# Shaping a nanobody against propanediol dehydratase

The nanobody covers a patch of propanediol dehydratase from Syntrophomonadaceae made of one helix, a neighbouring strand and the loops around them. Charged side chains lie beside hydrophobic ones on this surface.

Target sequence: MRDLTAKETLSIVVCHEDGESARQLAEYASRGIEEEHMPVLLLPVATGNSIELARLACETSLLAVGVGIDQQGSISLTHFQMPADKPVLHAPSGSDTRKARLMGGNAARLYKRIPFIFE

Starting nanobody: QVQLVESGGGLVQAGGSLRLSCAASGFTFGNNANWWYRQAPGKEREWVAAISGRFGRTWYADSVKGRFTISRDNAKNTVYLQMNSLKPEDTAVYYCNVVAPESEYGRSNYWGQGTQVTVSA

Folding the sequences together gives this model.
């Protein structure tokens, strides 16, 4: 019997809107997290902007780090200690899969407390 | 010291209503998200509803949208799931979940024991 909750306790969380666009970006963000050797949990939710979704994600993560992705291609990264409306990093609408993967890597780097990578 | 206790489950006829409660002790829900999950026999546990701590924004699985409402009363340190227009497919054990501080240095994932909801045809 699988317990999905055990996976959630050890992961950076990525919350994303329903839809192909947000799901694809979330998959690439997940790859970025895994490339930095961190566990990731993807949680599709029905609707929300990236900032709200990142907040839900970090509030759900035992590692206190969350990524939110919406259907407009906006991506937000935050930590539980940040104010709810002020993400650590925010990519505005129109993000491509390369930006999503980079943001995922930076989610892992935020947890490890090492410098972000920008392109 | 930290506990979540679900209550309010039971047997109900299709079309009926139930209200589940999840009371927390040993911590306050505060800025932490609360989730309701359910697990039917022979199936994987699935999320049902979520409420964010800071925004109070709610989310619902498609199978329950329009019928279920999650809410939170911070003064009573309790989260609720109002379930209306219940269907036999809603039959499951319902679980409350939160990630919250265990100590100054850590966070823990807390689950209640679950409460059985059975909806007869």
């Amino acid at each position: 019997m699988r317990d999905l909750t055990a996976k959630e306790t050890l992961s950076i969380v990525v919350c994303h809107e329903d839809g192909e666009s947000a799901r694809q970006l979330a998959e690439y963000a997940s790859r970025g997290i895994e490339e930095e050797h961190m566990p990731v949990l993807l949680l599709p939710v029905a609707t929300g902007n990236s900032i709200e979704l990142a907040r839900l994600a970090c509030e759900t993560s035992l590692l206190a780090v969350g990524v939110g992705i919406d259907q407009q291609g906006s991506i937000s990264l935050t930590h539980f200690q940040m104010p709810a409306d002020k993400p650590v990093l925010h990519a505005p609408s129109g993000s491509d899969t390369r930006k999503a993967r980079l943001m995922g890597g930076n989610a892992a780097r935020l947890y490890k407390r090492i410098p972000f990578i920008f392109e | 010291q930290v506990q979540l206790v679900e209550s309010g489950g039971g047997l109900v006829q299709a079309g009926g209503s139930l209200r589940l409660s999840c009371a927390a002790s040993g911590f306050t829900f505060g800025n932490n998200a609360n989730w309701w999950y359910r697990q039917a026999p022979g199936k994987e546990r699935e999320w049902v509803a979520a409420i964010s701590g800071r925004f109070g924004r709610t989310w619902y699985a498609d199978s329950v949208k329009g019928r279920f409402t999650i809410s939170r009363d911070n003064a009573k340190n309790t989260v609720y799931l109002q379930m209306n227009s219940l269907k036999p497919e809603d039959t499951a054990v319902y679980y409350c979940n939160v990630v919250a501080p265990e100590s100054e240095y850590g966070r823990s994932n807390y689950w209640g024991q679950g409460t059985q909801v059975t909806v007869s045809a």

Every structure and binding verdict here is computed, not measured. Residues are numbered sequentially along each chain, without an antibody numbering scheme. Each candidate mutates the incumbent, the best design so far, and its mutations carry forward only if it becomes the new incumbent.

## 1. R107W

Arg107, in the binder's CDR3, hydrogen-bonds to the backbone of target Glu59 and Ser61 and rests against Leu62 and Phe80. What is the predicted effect of R107W on binding?

Result: Negative. No reliable pose emerges. Tryptophan offers ample surface, but probably cannot reproduce arginine's spread of hydrogen bonds.

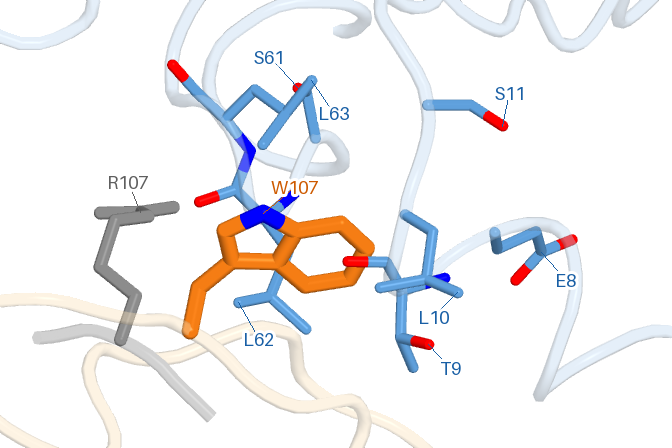
R107W is overlaid on the incumbent's pose, with the old side chain gray, the new one orange, and target residues including Ser61 and Leu62 blue. These views use one predicted model apiece and draw its polar contacts as dashes; the description keeps to bonds found in a majority of the models.

## 2. A33S + W59H

CDR1's Ala33 touches target Glu59. CDR2's Trp59 covers target Val45, Leu53 and Leu56 and hydrogen-bonds to the Thr47 backbone. Consider A33S + W59H. Does it raise, lower or preserve predicted binding?

Result: Lowers it sharply. The binder cannot be placed with confidence. A smaller, more polar ring may cover the hydrophobic patch poorly, though the serine could also contribute.

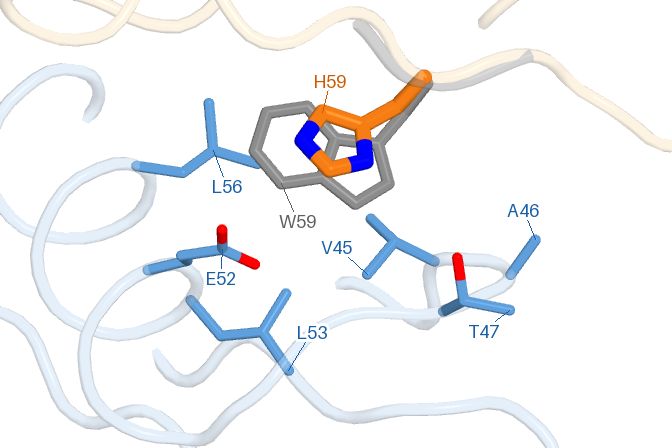
W59H is overlaid on the incumbent's pose beside target Val45, Leu53 and Leu56.

## 3. N31R + V99D

Asn31 in CDR1 leans on target Phe80, while Val99 in CDR3 meets target Thr60 and Leu62. Is N31R + V99D likely to strengthen binding?

Result: No, it is predicted to weaken it greatly. The pose is uncertain. Burying a carboxylate beside leucine is a plausible cost, but this pair alone cannot assign the blame.

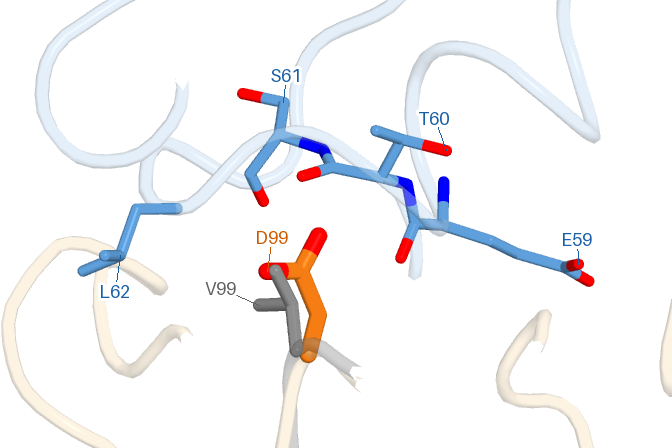
V99D is superimposed on the incumbent's pose near target Thr60 and Leu62.

## 4. G53R + F55Y

In CDR2, the Gly53 backbone hydrogen-bonds to target Glu59, and Phe55 lies against target Glu52, Arg55 and Ala84. What is the expected effect of G53R + F55Y on binding?

Result: Strongly negative. There is no dependable pose to inspect. Arginine may crowd the loop where glycine fits, although tyrosine's added hydroxyl cannot be ruled out.

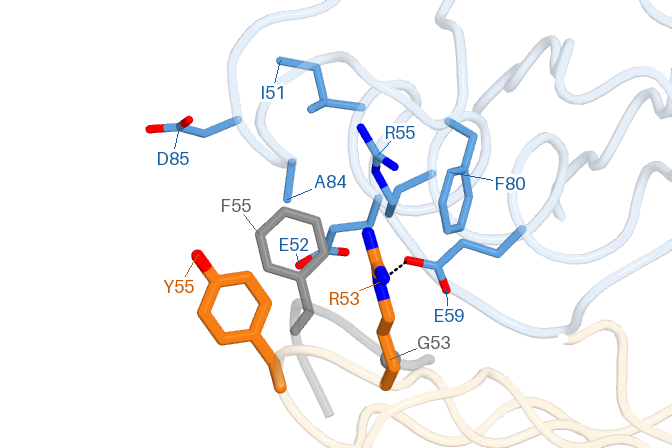
G53R + F55Y appears with target Glu52, Arg55, Glu59 and Ala84.

## 5. P101A

Pro101 in CDR3 makes no consistent contact with the target. Does P101A raise, lower or preserve modelled binding?

Result: Raises it, and this candidate becomes the incumbent. Ala101 has no steady contact either, but others appear. Binder Ser52 hydrogen-bonds to target Glu59, binder Arg107 reaches target Ala64, and binder Asn109 meets target Leu62. Removing proline's backbone restraint may let the loop, and the binder with it, settle more closely.

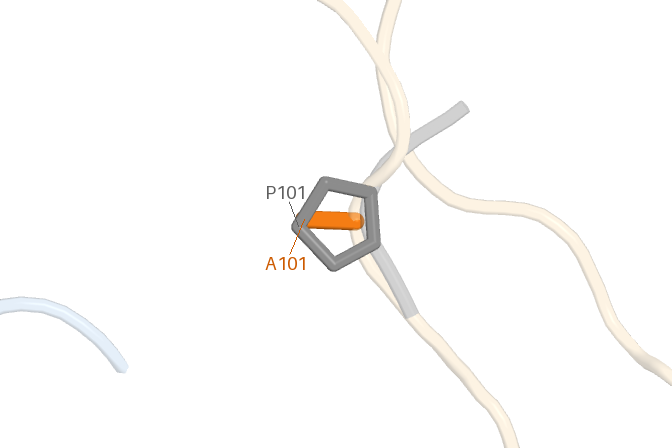
P101A is shown with no target residue near enough to draw.

## 6. R54S + R57K

CDR2's Arg54 touches target Ala84 and the like-charged Arg55, and its backbone bonds to target Glu59. Binder Arg57 hydrogen-bonds to target Thr47 and forms a salt bridge with Glu52. Is R54S + R57K likely to strengthen binding?

Result: Yes, a gain is predicted, and both mutations join the incumbent. Ser54 keeps the backbone bond and adds hydrogen bonds to target Arg55 and Glu59. Lys57 retains the salt bridge but loses the Thr47 bond. Relief of charge repulsion is a reasonable explanation, though neither mutation is tested alone.

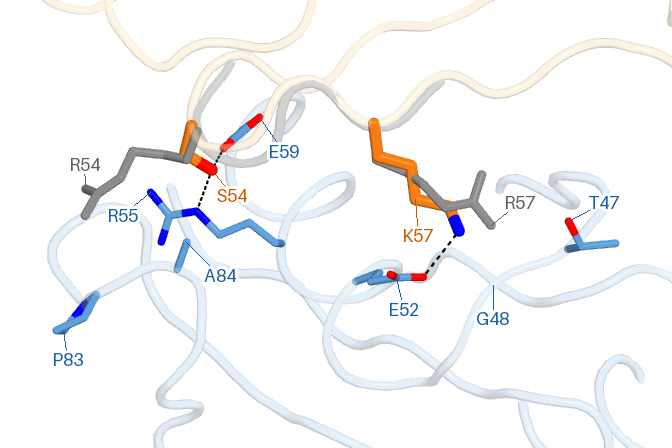
R54S + R57K is drawn with target Thr47, Glu52, Arg55 and Glu59.

## 7. N31R

Binder Asn31 still sits against Phe80, in a target loop. What is the computed effect of N31R alone on binding?

Result: Neutral, so the incumbent stays. Arg31 keeps the Phe80 contact and comes near the positive target Arg55 without an evident net cost. This points to V99D as the likelier problem in candidate 3, although the incumbent has changed since then.

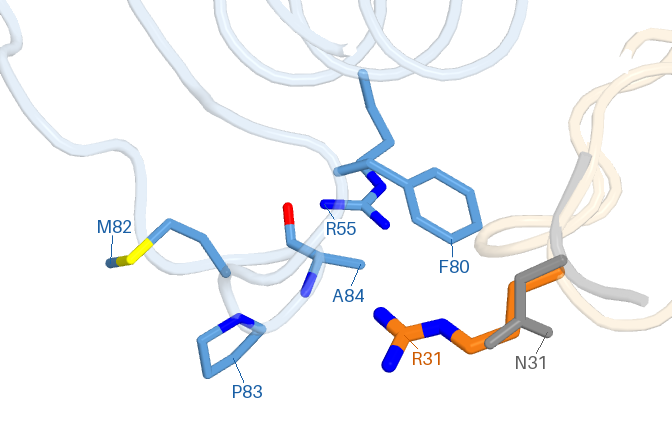
N31R is shown near target Arg55, Phe80 and Met82.

## 8. W35T + F55H

CDR1's Trp35 nestles against target Leu43, Leu56 and Thr60, hydrogen-bonding to the last. Binder Phe55 contacts target Glu52, Arg55 and Ala84. Consider W35T + F55H. Does it raise, lower or preserve predicted binding?

Result: Lowers it greatly. Neither new residue holds a lasting contact. Binder Asn109 also loses a hydrogen bond to target Thr9, and binder Trp111 parts from target Leu4. Losing hydrophobic surface probably loosens the wider interface, with each mutation's share unknown.

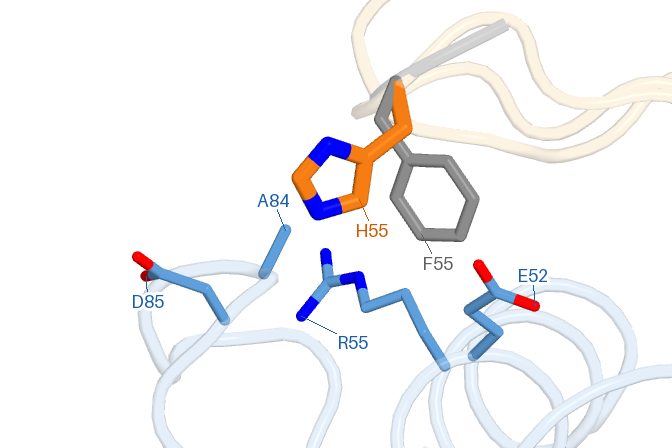
F55H is pictured with target Glu52, Arg55, Ala84 and Asp85.

## 9. S52K

In this incumbent, CDR2's Ser52 only grazes target Glu59. Is S52K, which puts a positive charge near that acid, likely to strengthen binding?

Result: No, predicted binding is far weaker. No convincing pose is found. Opposite charges help only when the geometry allows, and lysine may be too long for this space beside the target helix.

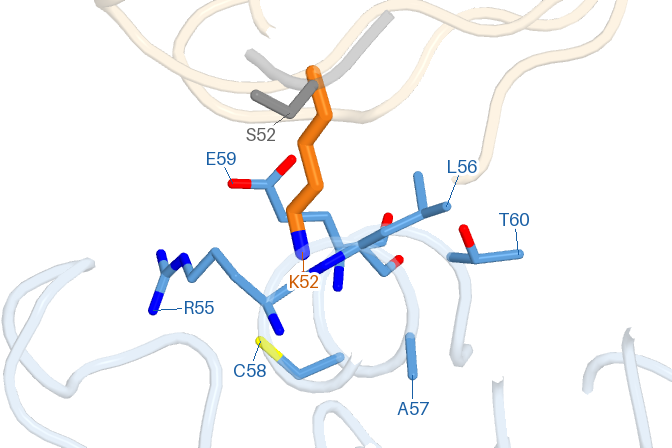
S52K is overlaid on the incumbent's pose beside target Arg55, Leu56 and Glu59.

## 10. G53P + S54R

Binder Gly53 and Ser54 both hold target Glu59 through their backbones, and the serine also bonds to target Arg55 and Glu59. What is the modelled effect of G53P + S54R on binding?

Result: Strongly negative. Pro53 only brushes Glu59, while Arg54 touches target Ala84, again faces Arg55, and makes none of those hydrogen bonds. Proline has no backbone NH to donate and arginine brings back a like charge, so both may contribute.

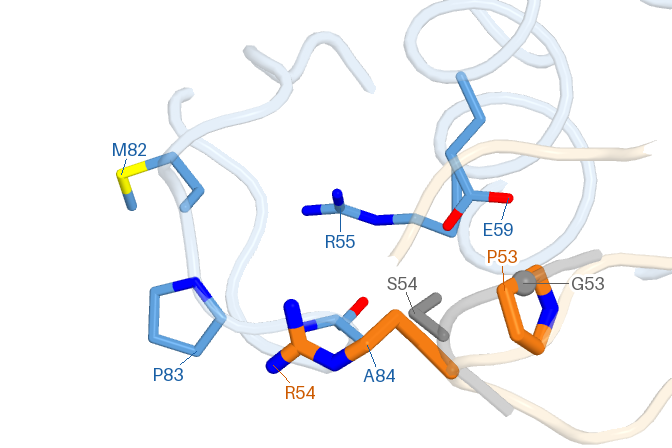
G53P + S54R appears beside target Arg55, Glu59 and Ala84.

## 11. R107S

Binder Arg107 now bonds to the backbone of target Cys58, Glu59 and Ser61 and lies against Leu62, Ala64 and Phe80. Does R107S raise, lower or preserve expected binding?

Result: Lowers it sharply. Ser107 scarcely reaches Leu62, and a new bond from binder Asn109 to the target Thr5 backbone does not compensate. Serine seems too short to reach the carbonyls at the helix's end, a natural site for a positive side chain.

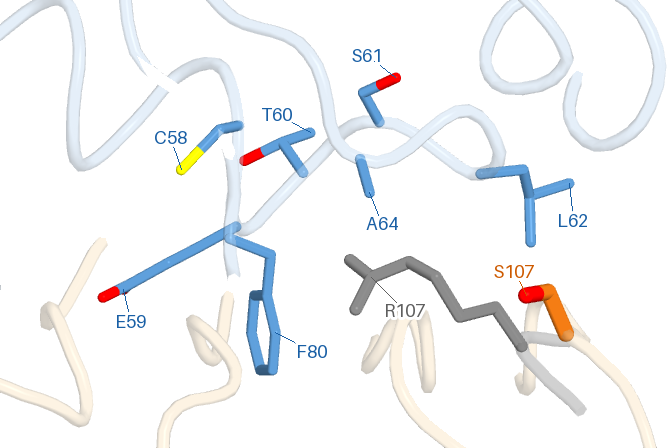
R107S is drawn with target Cys58, Glu59, Ser61, Leu62 and Phe80.

## 12. K57T

Lys57 in CDR2 lies along target Glu52 and forms a salt bridge with it. Is K57T likely to strengthen binding?

Result: No, a large loss is predicted. Thr57 makes only a glancing contact with Glu52. Being short and uncharged, it cannot keep the salt bridge, which probably accounts for the drop.

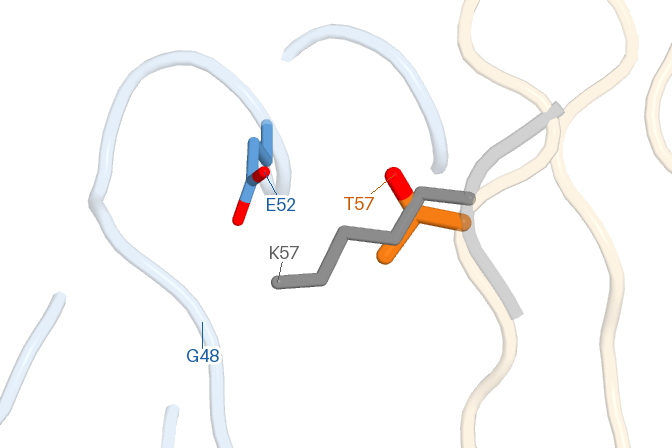
K57T is shown with target Gly48 and Glu52.

## 13. R107G

Binder Arg107 holds the target backbone at Cys58, Glu59 and Ser61 while touching the hydrophobic residues nearby. What is the predicted effect of R107G on binding?

Result: Strongly negative. The binder's placement becomes uncertain. With tryptophan, serine and glycine all losing, this site appears to need arginine's combination of reach, charge and hydrogen-bond donors.

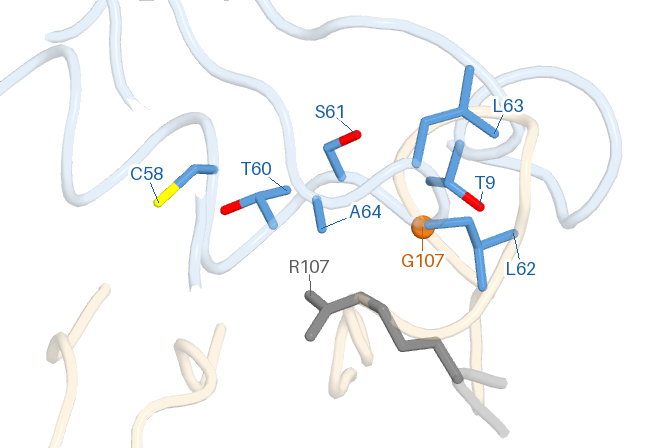
R107G is superimposed on the incumbent's pose near target Cys58, Ser61 and Leu62.

## 14. K57H

Binder Lys57 pairs its charge with Glu52 on the target helix. Consider K57H. Does it raise, lower or preserve computed binding?

Result: Lowers it greatly. His57 still touches Glu52 and hydrogen-bonds to it, but the salt bridge is gone. Histidine is mostly uncharged at neutral pH, so this outcome and the threonine one both suggest that the charge matters.

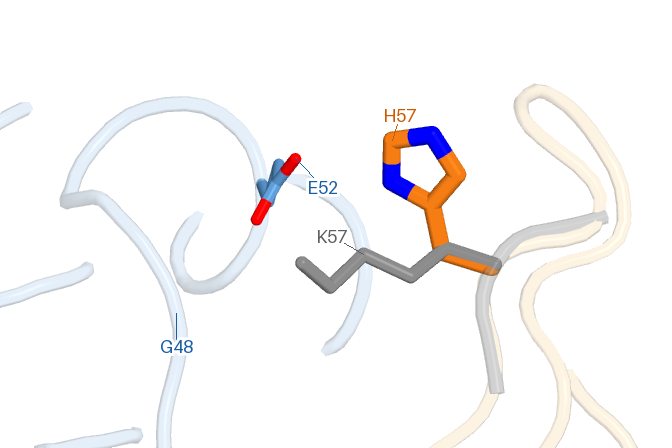
K57H is pictured beside target Gly48 and Glu52.

## 15. N109L

CDR3's Asn109 touches target Ala6 and hydrogen-bonds to Thr9. Is N109L likely to strengthen binding?

Result: No, the prediction is about neutral, and the incumbent keeps asparagine. Leu109 rests against target Leu4 and Thr9. Hydrophobic contact may roughly repay the lost hydrogen bond.

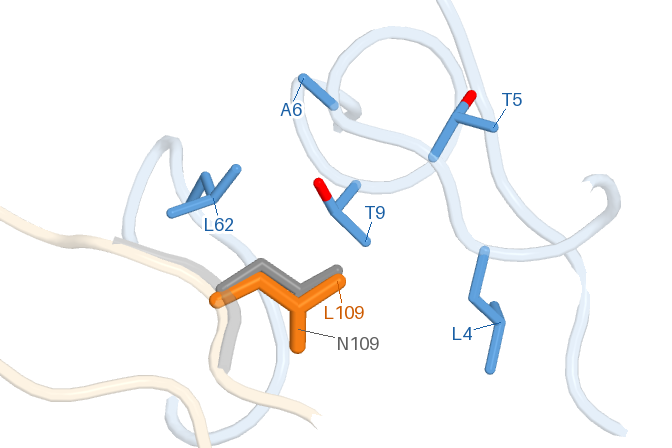
N109L appears among target Leu4, Ala6, Thr9 and Leu62.

## 16. V99L

Val99 in CDR3 fits against target Thr60 and Leu62. What is the expected effect of V99L on binding?

Result: Negative. Leu99 keeps both contacts and adds target Ser61, and binder Ala33 gains a backbone-to-backbone hydrogen bond with target Glu59. However, binder Arg107 loses its own bond to the Glu59 backbone. The larger side chain may nudge that arginine out of its preferred position.

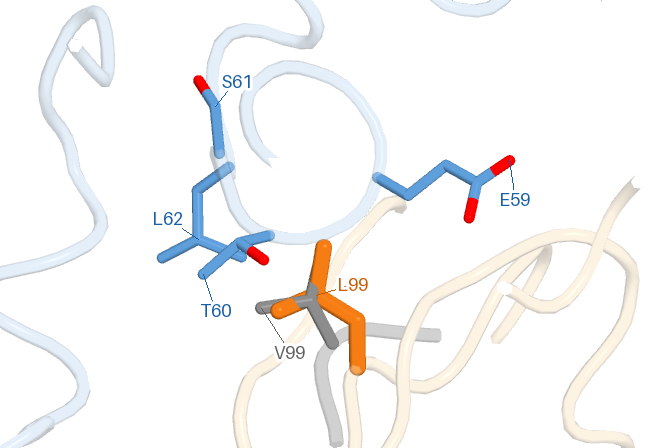
V99L is drawn with target Glu59, Thr60, Ser61 and Leu62.

## 17. F55I

The ring of CDR2's Phe55 spans target Glu52, Arg55 and Ala84. Does F55I raise, lower or preserve predicted binding?

Result: Raises it greatly, making this candidate the incumbent. Ile55 touches only Glu52, while binder Ala33 gains a backbone-to-backbone bond with target Glu59. A smaller hydrophobic side chain may let the loops seat better. Yet the same bond appears with V99L, so the contacts do not fully explain the gain.

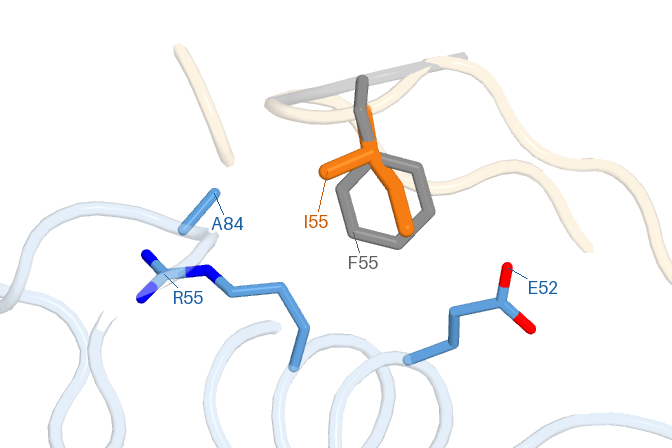
F55I is shown beside target Glu52, Arg55 and Ala84.

## What this target wants from a binder

The best design overall is candidate 17, carrying R54S + F55I + R57K + P101A. It has a confidently modelled interface and is predicted to bind far better than the starting nanobody.

Final sequence: QVQLVESGGGLVQAGGSLRLSCAASGFTFGNNANWWYRQAPGKEREWVAAISGSIGKTWYADSVKGRFTISRDNAKNTVYLQMNSLKPEDTAVYYCNVVAAESEYGRSNYWGQGTQVTVSA

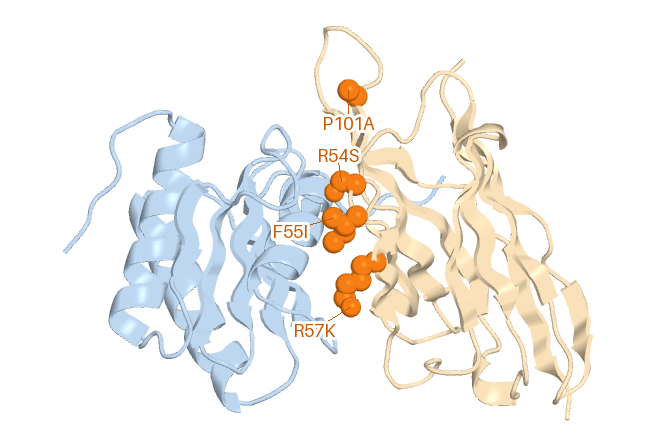
The whole final complex shows the target in pale blue and the binder in pale orange, with side chains that differ from the start as orange spheres.

The predictions favor a binder that holds the target helix at both ends. Arg107 bonds to the backbone around target Cys58 to Ser61, and a long, positive side chain at binder position 57 pairs with target Glu52. Between them, the binder's small Ser52, Gly53 and Ser54, joined by the Ala33 backbone, surround target Glu59 with hydrogen bonds.

Alongside, binder Trp35 and Trp59 cover the target's hydrophobic Leu43, Val45, Leu53 and Leu56. Both look worth keeping, though each is mutated only as part of a pair. Elsewhere on the binder, the predictions prefer isoleucine to phenylalanine at 55, valine to leucine at 99, and alanine to proline at 101, while tolerating arginine at 31 and leucine at 109.

They disfavor replacing Arg107 or removing the charge at 57. They also caution against bulky residues at binder positions 52 to 54, proline at 53 and an acid at 99, although among these only S52K is tested alone.